Designing a nanobody against Naegleria acyl carrier protein

The site on this Naegleria acyl carrier protein posed a problem of mixed chemistry. It was a largely helical surface on which hydrophobic side chains lay among amides, carboxylates and lysines, so a binder had to cover the greasy patches while compensating any polar group it took out of water. All structures and binding outcomes described here were computed, not measured.

Target sequence: MLNRLARASRGIHHQISTPLIINQTRFYSNSPSYPKNVIEQKVIEILTKHDNIKTTPTGTSHLVKDLGLDSLDSAEIIHEVENEFVLEINDDVAFQLQSVPQIVEFVYKETHHH

Starting nanobody: EVQLVESGGGLVQPGGSLRLSCTTSTSLSSIDVMGWYRQAPGKQRELVASIWSSGIINYADSMKGRFTISRDNARNTVFLEMNNLTTEDTAVYYCNALRFVPGGPHPSYWGQGTQVTVSS

Backbone model:
């Protein structure tokens, strides 16, 4: 999925087809190791764009209690988190991700595995 | 591998209280989320409460402030204090331990369960 119409300032894509380009763009090997505040911003953006949100999401929002999401909405949010951060979130983990802080904590641990 | 042993279930009258315990074979600090689930006959297993190593606590809305989850790291034990019990709380209660393993499956471990029966 490529919607790069006004990406004139991007300049990365053409170098990816060779080992040198891969080295220059190492960001594509795994999900980047974002600090927690950046992860939080991205999670809030995902929530803000979701159709069934009842209130404005914040860094402390609970998906059900604060944002009014049902189980289907929550599953869709988790799927979007998987796509954004290039993660796999099995059902046992997904069931525990009920708030922005919990999603941020999980994503942070998953993307900072040293 | 984490082994979990639940205890504290039993028969109780409506309005009564029970305290469930779940003892783990490893340090609680090595477990990312401890949880209590329950399954009534003919129903799917549902989350009751969970406590994260970071201290974040979740309760299912159906518990309405009647249940409290807590932990004792020195004893590797997680508790579920249940008050004002009704017949709808009758179920097998399971302890669950969840570990976040970056890049791999996130294994979850279950106890055998302890029966709670609320009956007059």
């Amino acid at each position: 999925m490529l919607n790069r119409l006004a990406r004139a300032s991007r300049g990365i894509h053409h170098q990816i087809s060779t080992p040198l380009i891969i080295n220059q763009t190492r960001f594509y090997s795994n999900s980047p190791s974002y600090p927690k505040n950046v992860i939080e911003q991205k999670v809030i953006e995902i929530l803000t764009k979701h159709d069934n949100i009842k209130t404005t999401p914040t860094g402390t929002s609970h998906l059900v209690k604060d944002l009014g999401l049902d189980s289907l909405d929550s599953a869709e949010i988790i799927h979007e988190v998987e796509n954004e951060f290039v993660l796999e979130i099995n059902d046992d983990v997904a069931f525990q991700l009920q708030s922005v802080p919990q999603i941020v904590e999980f994503v942070y641990k998953e993307t900072h595995h040293h | 591998e984490v082994q979990l042993v639940e205890s504290g279930g039993g028969l109780v009258q409506p309005g009564g209280s029970l305290r469930l315990s779940c003892t783990t074979s490893t340090s609680l600090s090595s477990i990312d989320v401890m949880g209590w689930y329950r399954q009534a006959p003919g129903k799917q297993r549902e989350l009751v409460a969970s406590i994260w190593s970071s201290g974040i606590i979740n309760y299912a809305d159906s518990m309405k402030g009647r249940f409290t989850i807590s932990r004792d790291n020195a004893r590797n034990t997680v508790f579920l204090e249940m008050n004002n019990l009704t017949t709808e709380d009758t179920a097998v209660y399971y302890c669950n331990a969840l570990r976040f393993v970056p890049g791999g499956p996130h294994p979850s471990y279950w106890g055998q369960g302890t029966q709670v029966t609320v009956s007059s």

Residues are numbered sequentially along each chain, without an antibody numbering scheme. Every swap was made in the nanobody, on the best design so far, called the template.

1. P102R replaced a CDR3 proline that rested against target E110 and H113. The change seemed to do nothing for predicted binding, and the template stayed. The arginine only grazed target E110, H113 and H114 and formed no salt bridge, which suggested that merely placing a positive charge near a carboxylate was not enough.

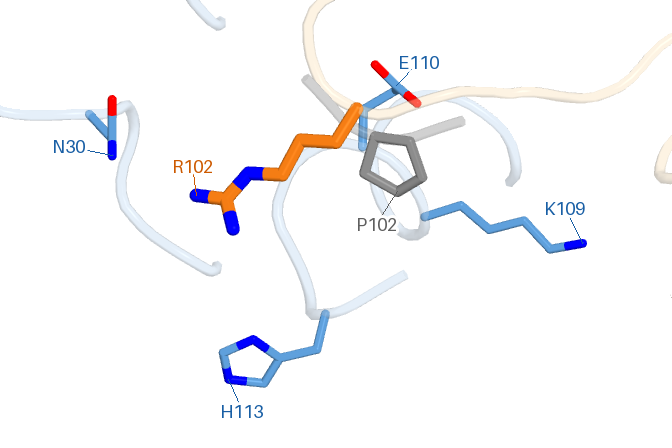
P102R near target K109, E110 and H113, with the old side chain gray, the new one orange and target residues blue. In every panel, a dashed line is a polar contact in that particular model; only those that persist from model to model count as bonds in the text.

2. S50Y+N58Y changed two CDR2 residues: S50 hydrogen-bonded to target Q96, and N58 to target Q98 and Q102. Relative to the template, the pair was predicted to bind far worse and was dropped. The nanobody could no longer be placed reliably. Two aromatic rings may have crowded a glutamine-rich surface that suited small polar partners, though neither swap was tested alone.

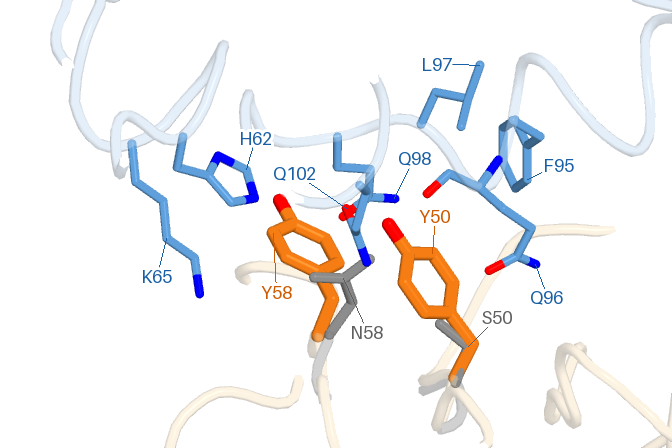
S50Y+N58Y laid onto the earlier pose, beside target Q96, Q98 and Q102.

3. W52A+I56N altered the hydrophobic part of CDR2, where W52 lay across target Q96, L97, Q102 and E105, and I56 met target P101 and Q102. Introducing the pair gave a large decline in predicted binding, so the template stood. No dependable complex emerged. Removing the indole and making its neighbour polar probably sacrificed much of the surface this loop buried.

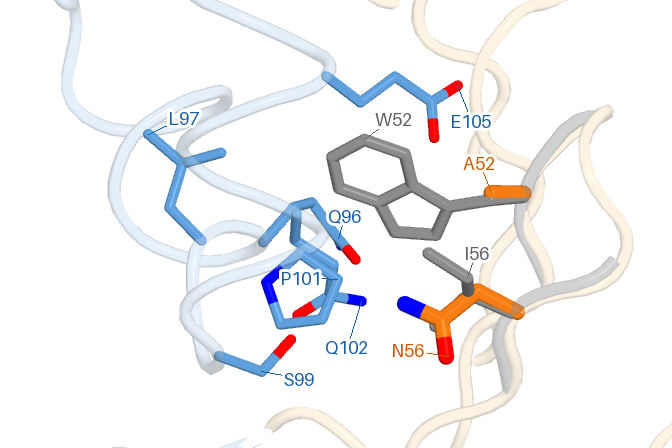
W52A+I56N superimposed on the earlier pose, with target Q96, L97, P101, Q102 and E105.

4. S53Y replaced a CDR2 serine that only brushed target E105 and K109. The change seemed to help predicted binding, and it entered the template. The tyrosine found no consistent partner on the target, although binder D32 now packed against target K109, its salt-bridge partner. The effect may have been indirect, since the tyrosine's own contacts did not explain it.

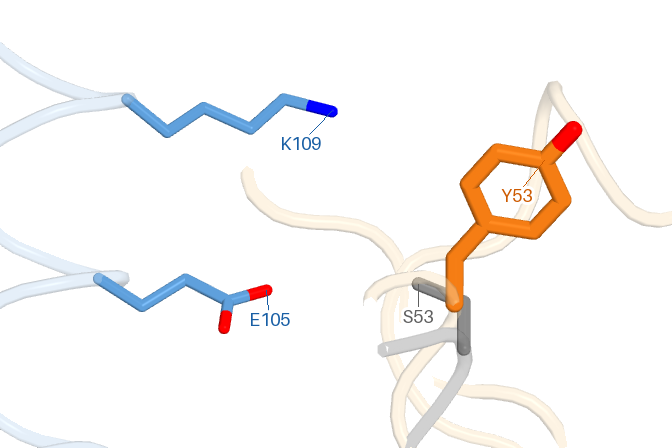
S53Y with target E105 and K109.

5. V101G removed a CDR3 side chain at a position in marginal contact with target E110. Relative to the template, V101G was predicted to bind far better and was carried forward. The glycine backbone hydrogen-bonded to target E110, and nearby contacts rearranged: binder P105 reached target E88, binder P102 traded target E110 for H112, and binder H106 left target V93. The new packing by binder D32 also disappeared. Glycine probably allowed a loop conformation that valine disfavoured.

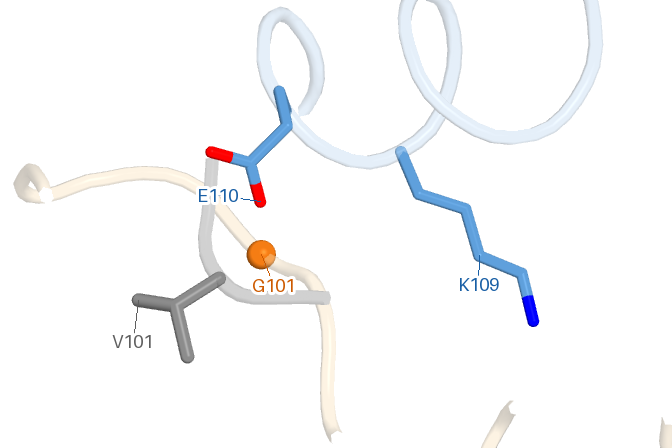
V101G near target K109 and E110, with the old binder laid onto the new pose.

6. G101V+P107L restored valine where the glycine backbone bonded to target E110, and replaced a CDR3 proline that had no regular target contact. Introducing both brought a steep decline in computed binding, and neither was kept. L107 found no steady partner, and binder P105 lost target E88. The valine retained the backbone hydrogen bond, so that bond alone was unlikely to explain glycine's advantage. Losing the proline's rigidity may have added to the cost.

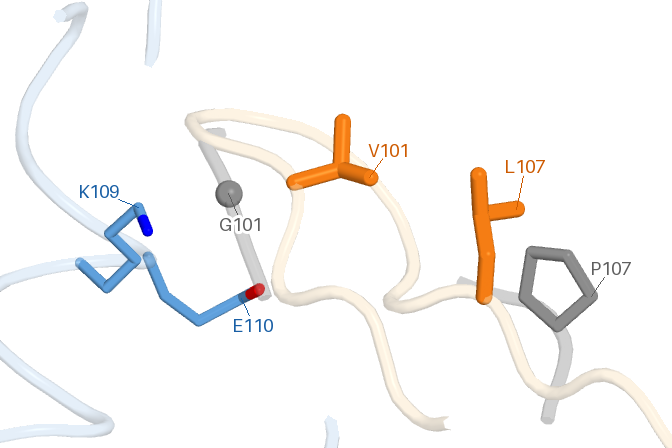
G101V+P107L with target K109 and E110.

7. V33Q+S50Q changed two residues that converged on target Q96, with V33 of CDR1 packing against it and S50 hydrogen-bonding to it. The double change seemed to hurt predicted binding badly and was discarded. It yielded no trustworthy binding geometry. Glutamine can hydrogen-bond well, so lack of room was a plausible cause, as with the earlier pair containing S50Y.

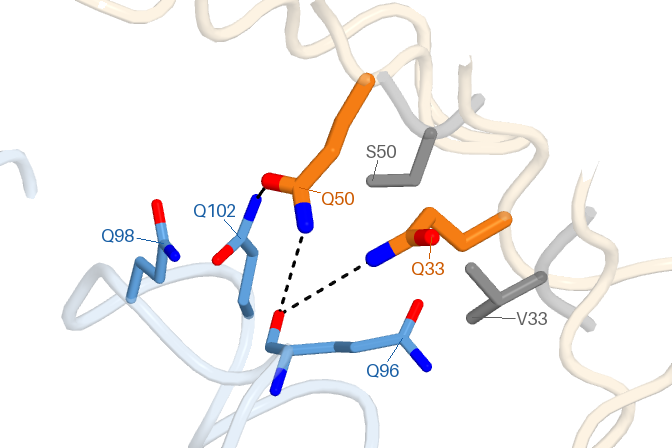
V33Q+S50Q beside target Q96, Q98 and Q102.

8. G101L put leucine in place of the CDR3 glycine whose backbone bonded to target E110. Relative to the template, G101L was expected to bind worse, and glycine stayed. Leucine only skimmed target E110, and binder P105 again lost target E88, although binder H106 gained packing. With both valine and leucine faring worse than glycine, the position appeared to need backbone freedom more than hydrophobic bulk.

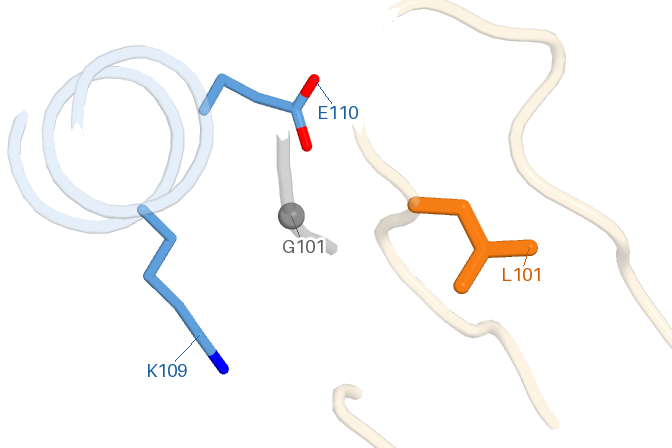
G101L next to target K109 and E110.

9. I56L+H106Q changed the CDR2 isoleucine lying on target P101 and Q102, and a CDR3 histidine that hydrogen-bonded to target E110. Introducing them gave an improvement in predicted binding, and both joined the template. L56 kept the same partners. Q106 retained the bond to target E110, bonded to the target backbone at E88 and N90, and nestled against target V93, F106 and E110. Binder N58 also gained hydrogen bonds to target Q96. A flexible amide plausibly suited this partly polar niche, but either swap could have supplied the gain.

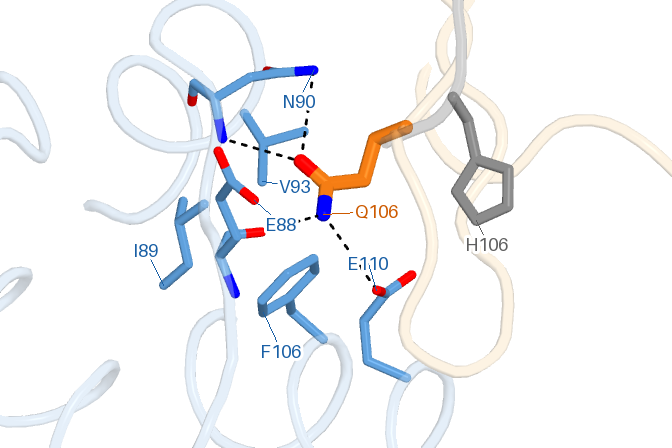
H106Q among target E88, N90, V93, F106 and E110.

10. F100W+S108R enlarged two CDR3 residues: F100 sat against target V93, F106 and K109, and S108 hydrogen-bonded to target D92. The change seemed to hurt modelled binding and was not retained. W100 additionally reached target E110 and R108 formed a salt bridge with target D92, but binder Q106 lost its backbone hydrogen bond to target N90. The added bulk may have disturbed the loop's fit more than the new contacts repaid.

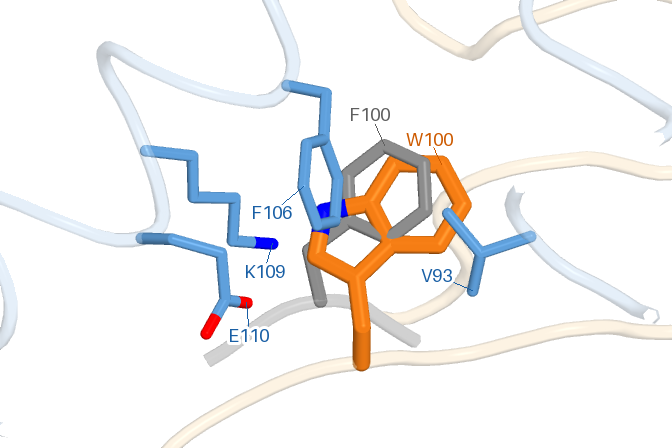
F100W against target V93, F106, K109 and E110.

11. F100R put a charged side chain in place of the ring covering target V93, F106 and K109. Relative to the template, F100R was predicted to bind far worse, and phenylalanine remained. No convincing placement of the nanobody was found. A guanidinium group would probably be costly to bury on this hydrophobic patch, particularly beside a lysine.

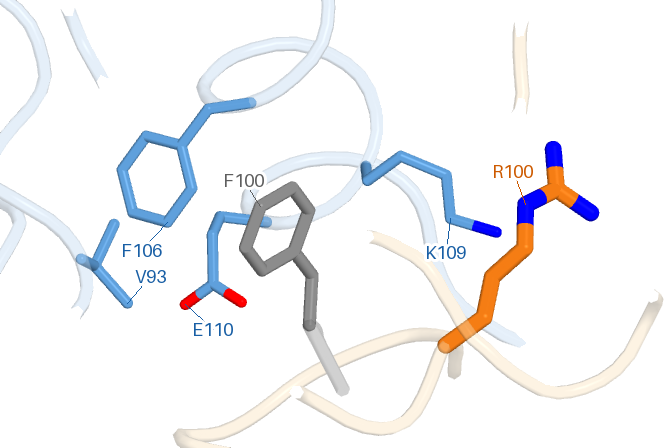
F100R laid onto the earlier pose, with target V93, F106, K109 and E110.

12. Q106N shortened the CDR3 glutamine that bonded to target E88, N90 and E110 and leaned on target V93 and F106. Introducing it produced no real shift in predicted binding, so the template kept glutamine. Asparagine preserved only the packing on target V93 and the hydrogen bond to target E110. Glutamine's other contacts were therefore probably worth less than they looked.

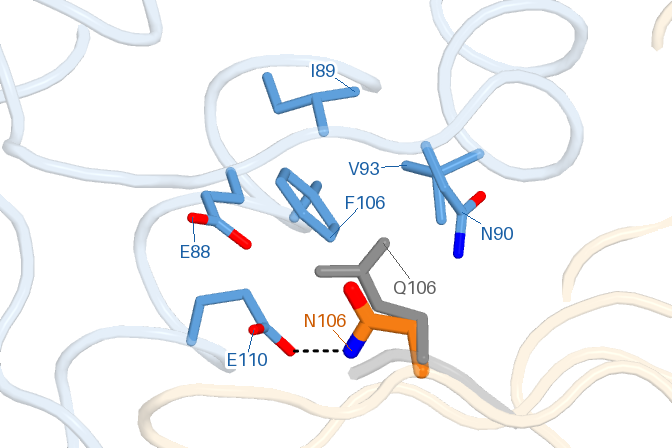
Q106N among target E88, N90, V93, F106 and E110.

13. P102R+G104R placed two arginines in CDR3, where P102 rested on target H113 and G104 hardly reached target E110. The change seemed to help computed binding, and both swaps were adopted. R104 lay against target Y28 and formed a salt bridge with target E88, while R102 only grazed target T25. Binder framework residue W110 also gained packing on target D92. Arginine suits a site offering both a ring and a carboxylate, making R104 the likelier contributor, although P102R had been tested alone only on an earlier template.

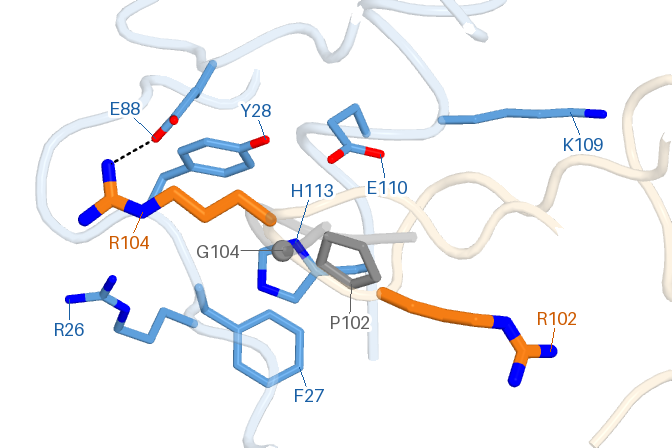
P102R+G104R with target Y28, E88, E110 and H113.

14. W52F+S108H changed the CDR2 tryptophan spanning target Q96, L97, Q102 and E105, and the CDR3 serine bonded to target D92. Relative to the template, the pair was predicted to bind worse and was set aside. F52 kept the same neighbours, while H108 touched target D92 without a hydrogen bond. The nanobody shifted, and binder L98, F100 and R104 each lost some packing. The smaller ring, the bulkier histidine or both may have unsettled the fit.

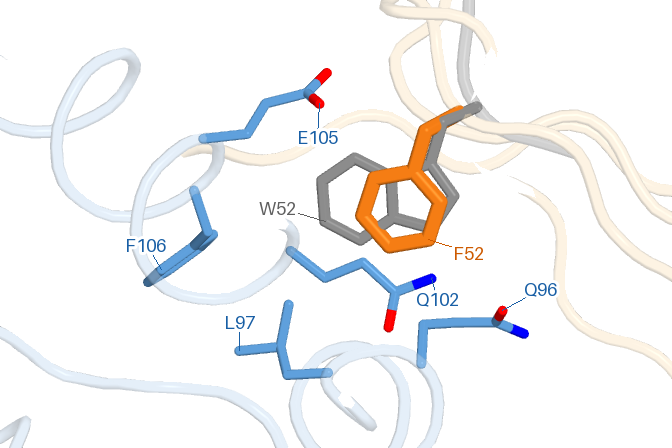
W52F beside target Q96, L97, Q102 and E105.

15. W52L changed only that tryptophan, which covered target Q96, L97, Q102 and E105. Introducing leucine led to a decline in predicted binding, and the template was unchanged. L52 still met target Q102 and E105 but fell short of Q96 and L97, and binder W110 lost its hold on target D92. The broad indole apparently bridged this surface better than a smaller hydrophobic group could.

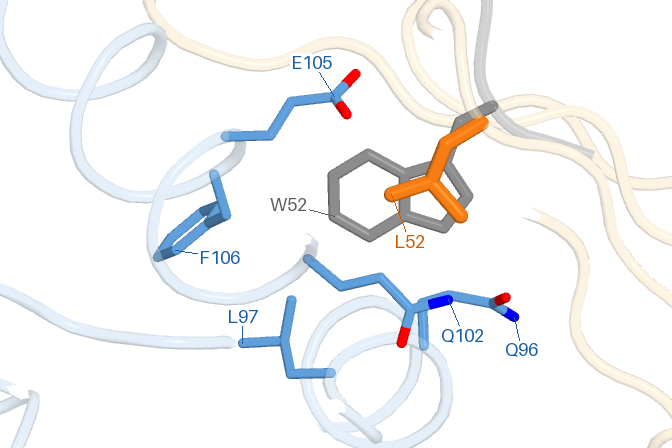
W52L beside target Q96, L97, Q102 and E105.

16. L98H+R102Q replaced the CDR3 leucine against target D92 and V93, and the arginine that brushed target T25. The change seemed to hurt predicted binding and was rejected. H98 kept the leucine's partners, and binder Q102 lightly touched target E110 and H113. Amid other rearrangements, binder N58 lost a hydrogen bond to target Q96, and binder R104 lost packing on target E88. Histidine may have been too polar beside target V93, but the two effects could not be separated.

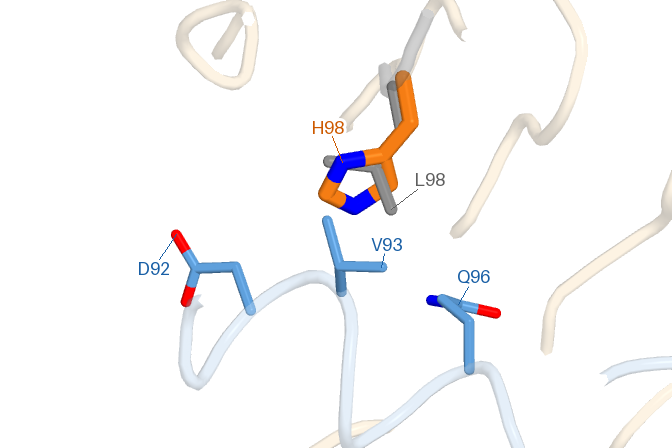
L98H with target D92, V93 and Q96.

The best design came from trial 13 and carried S53Y+I56L+V101G+P102R+G104R+H106Q. It was predicted to bind far better than the starting nanobody, with a confidently modelled interface.

Final sequence: EVQLVESGGGLVQPGGSLRLSCTTSTSLSSIDVMGWYRQAPGKQRELVASIWYSGLINYADSMKGRFTISRDNARNTVFLEMNNLTTEDTAVYYCNALRFGRGRPQPSYWGQGTQVTVSS

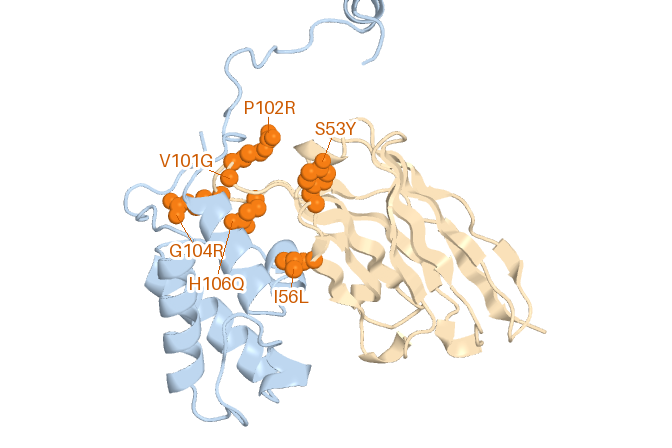
The whole final complex, with the target pale blue, the binder pale orange and side chains that differ from the start as orange spheres.

The predictions favoured a binder with two aromatic anchors: tryptophan at 52 across target Q96, L97, Q102 and E105, and phenylalanine at 100 on target V93, F106 and K109. Leucines at binder positions 56 and 98 extended that packing. Around the target's Q96, Q98 and Q102, the preference was for compact partners, namely binder V33, S50 and N58.

In CDR3, the predictions favoured glycine at 101, either glutamine or asparagine at 106 to meet target V93 and E110, and probably arginine at 104 facing target Y28 and E88. Tyrosine at binder position 53 helped for reasons that remained unclear. Salt bridges from binder D32 and D61 to target K109 and K65, respectively, were present but never tested. The swaps to avoid, by these predictions, were shrinking the ring at 52, putting arginine at 100 and adding a bulky side chain at 101. Enlarging 33, 50, 58 or 108, or making 56 or 98 polar, was also disfavoured, though that evidence came only from paired swaps.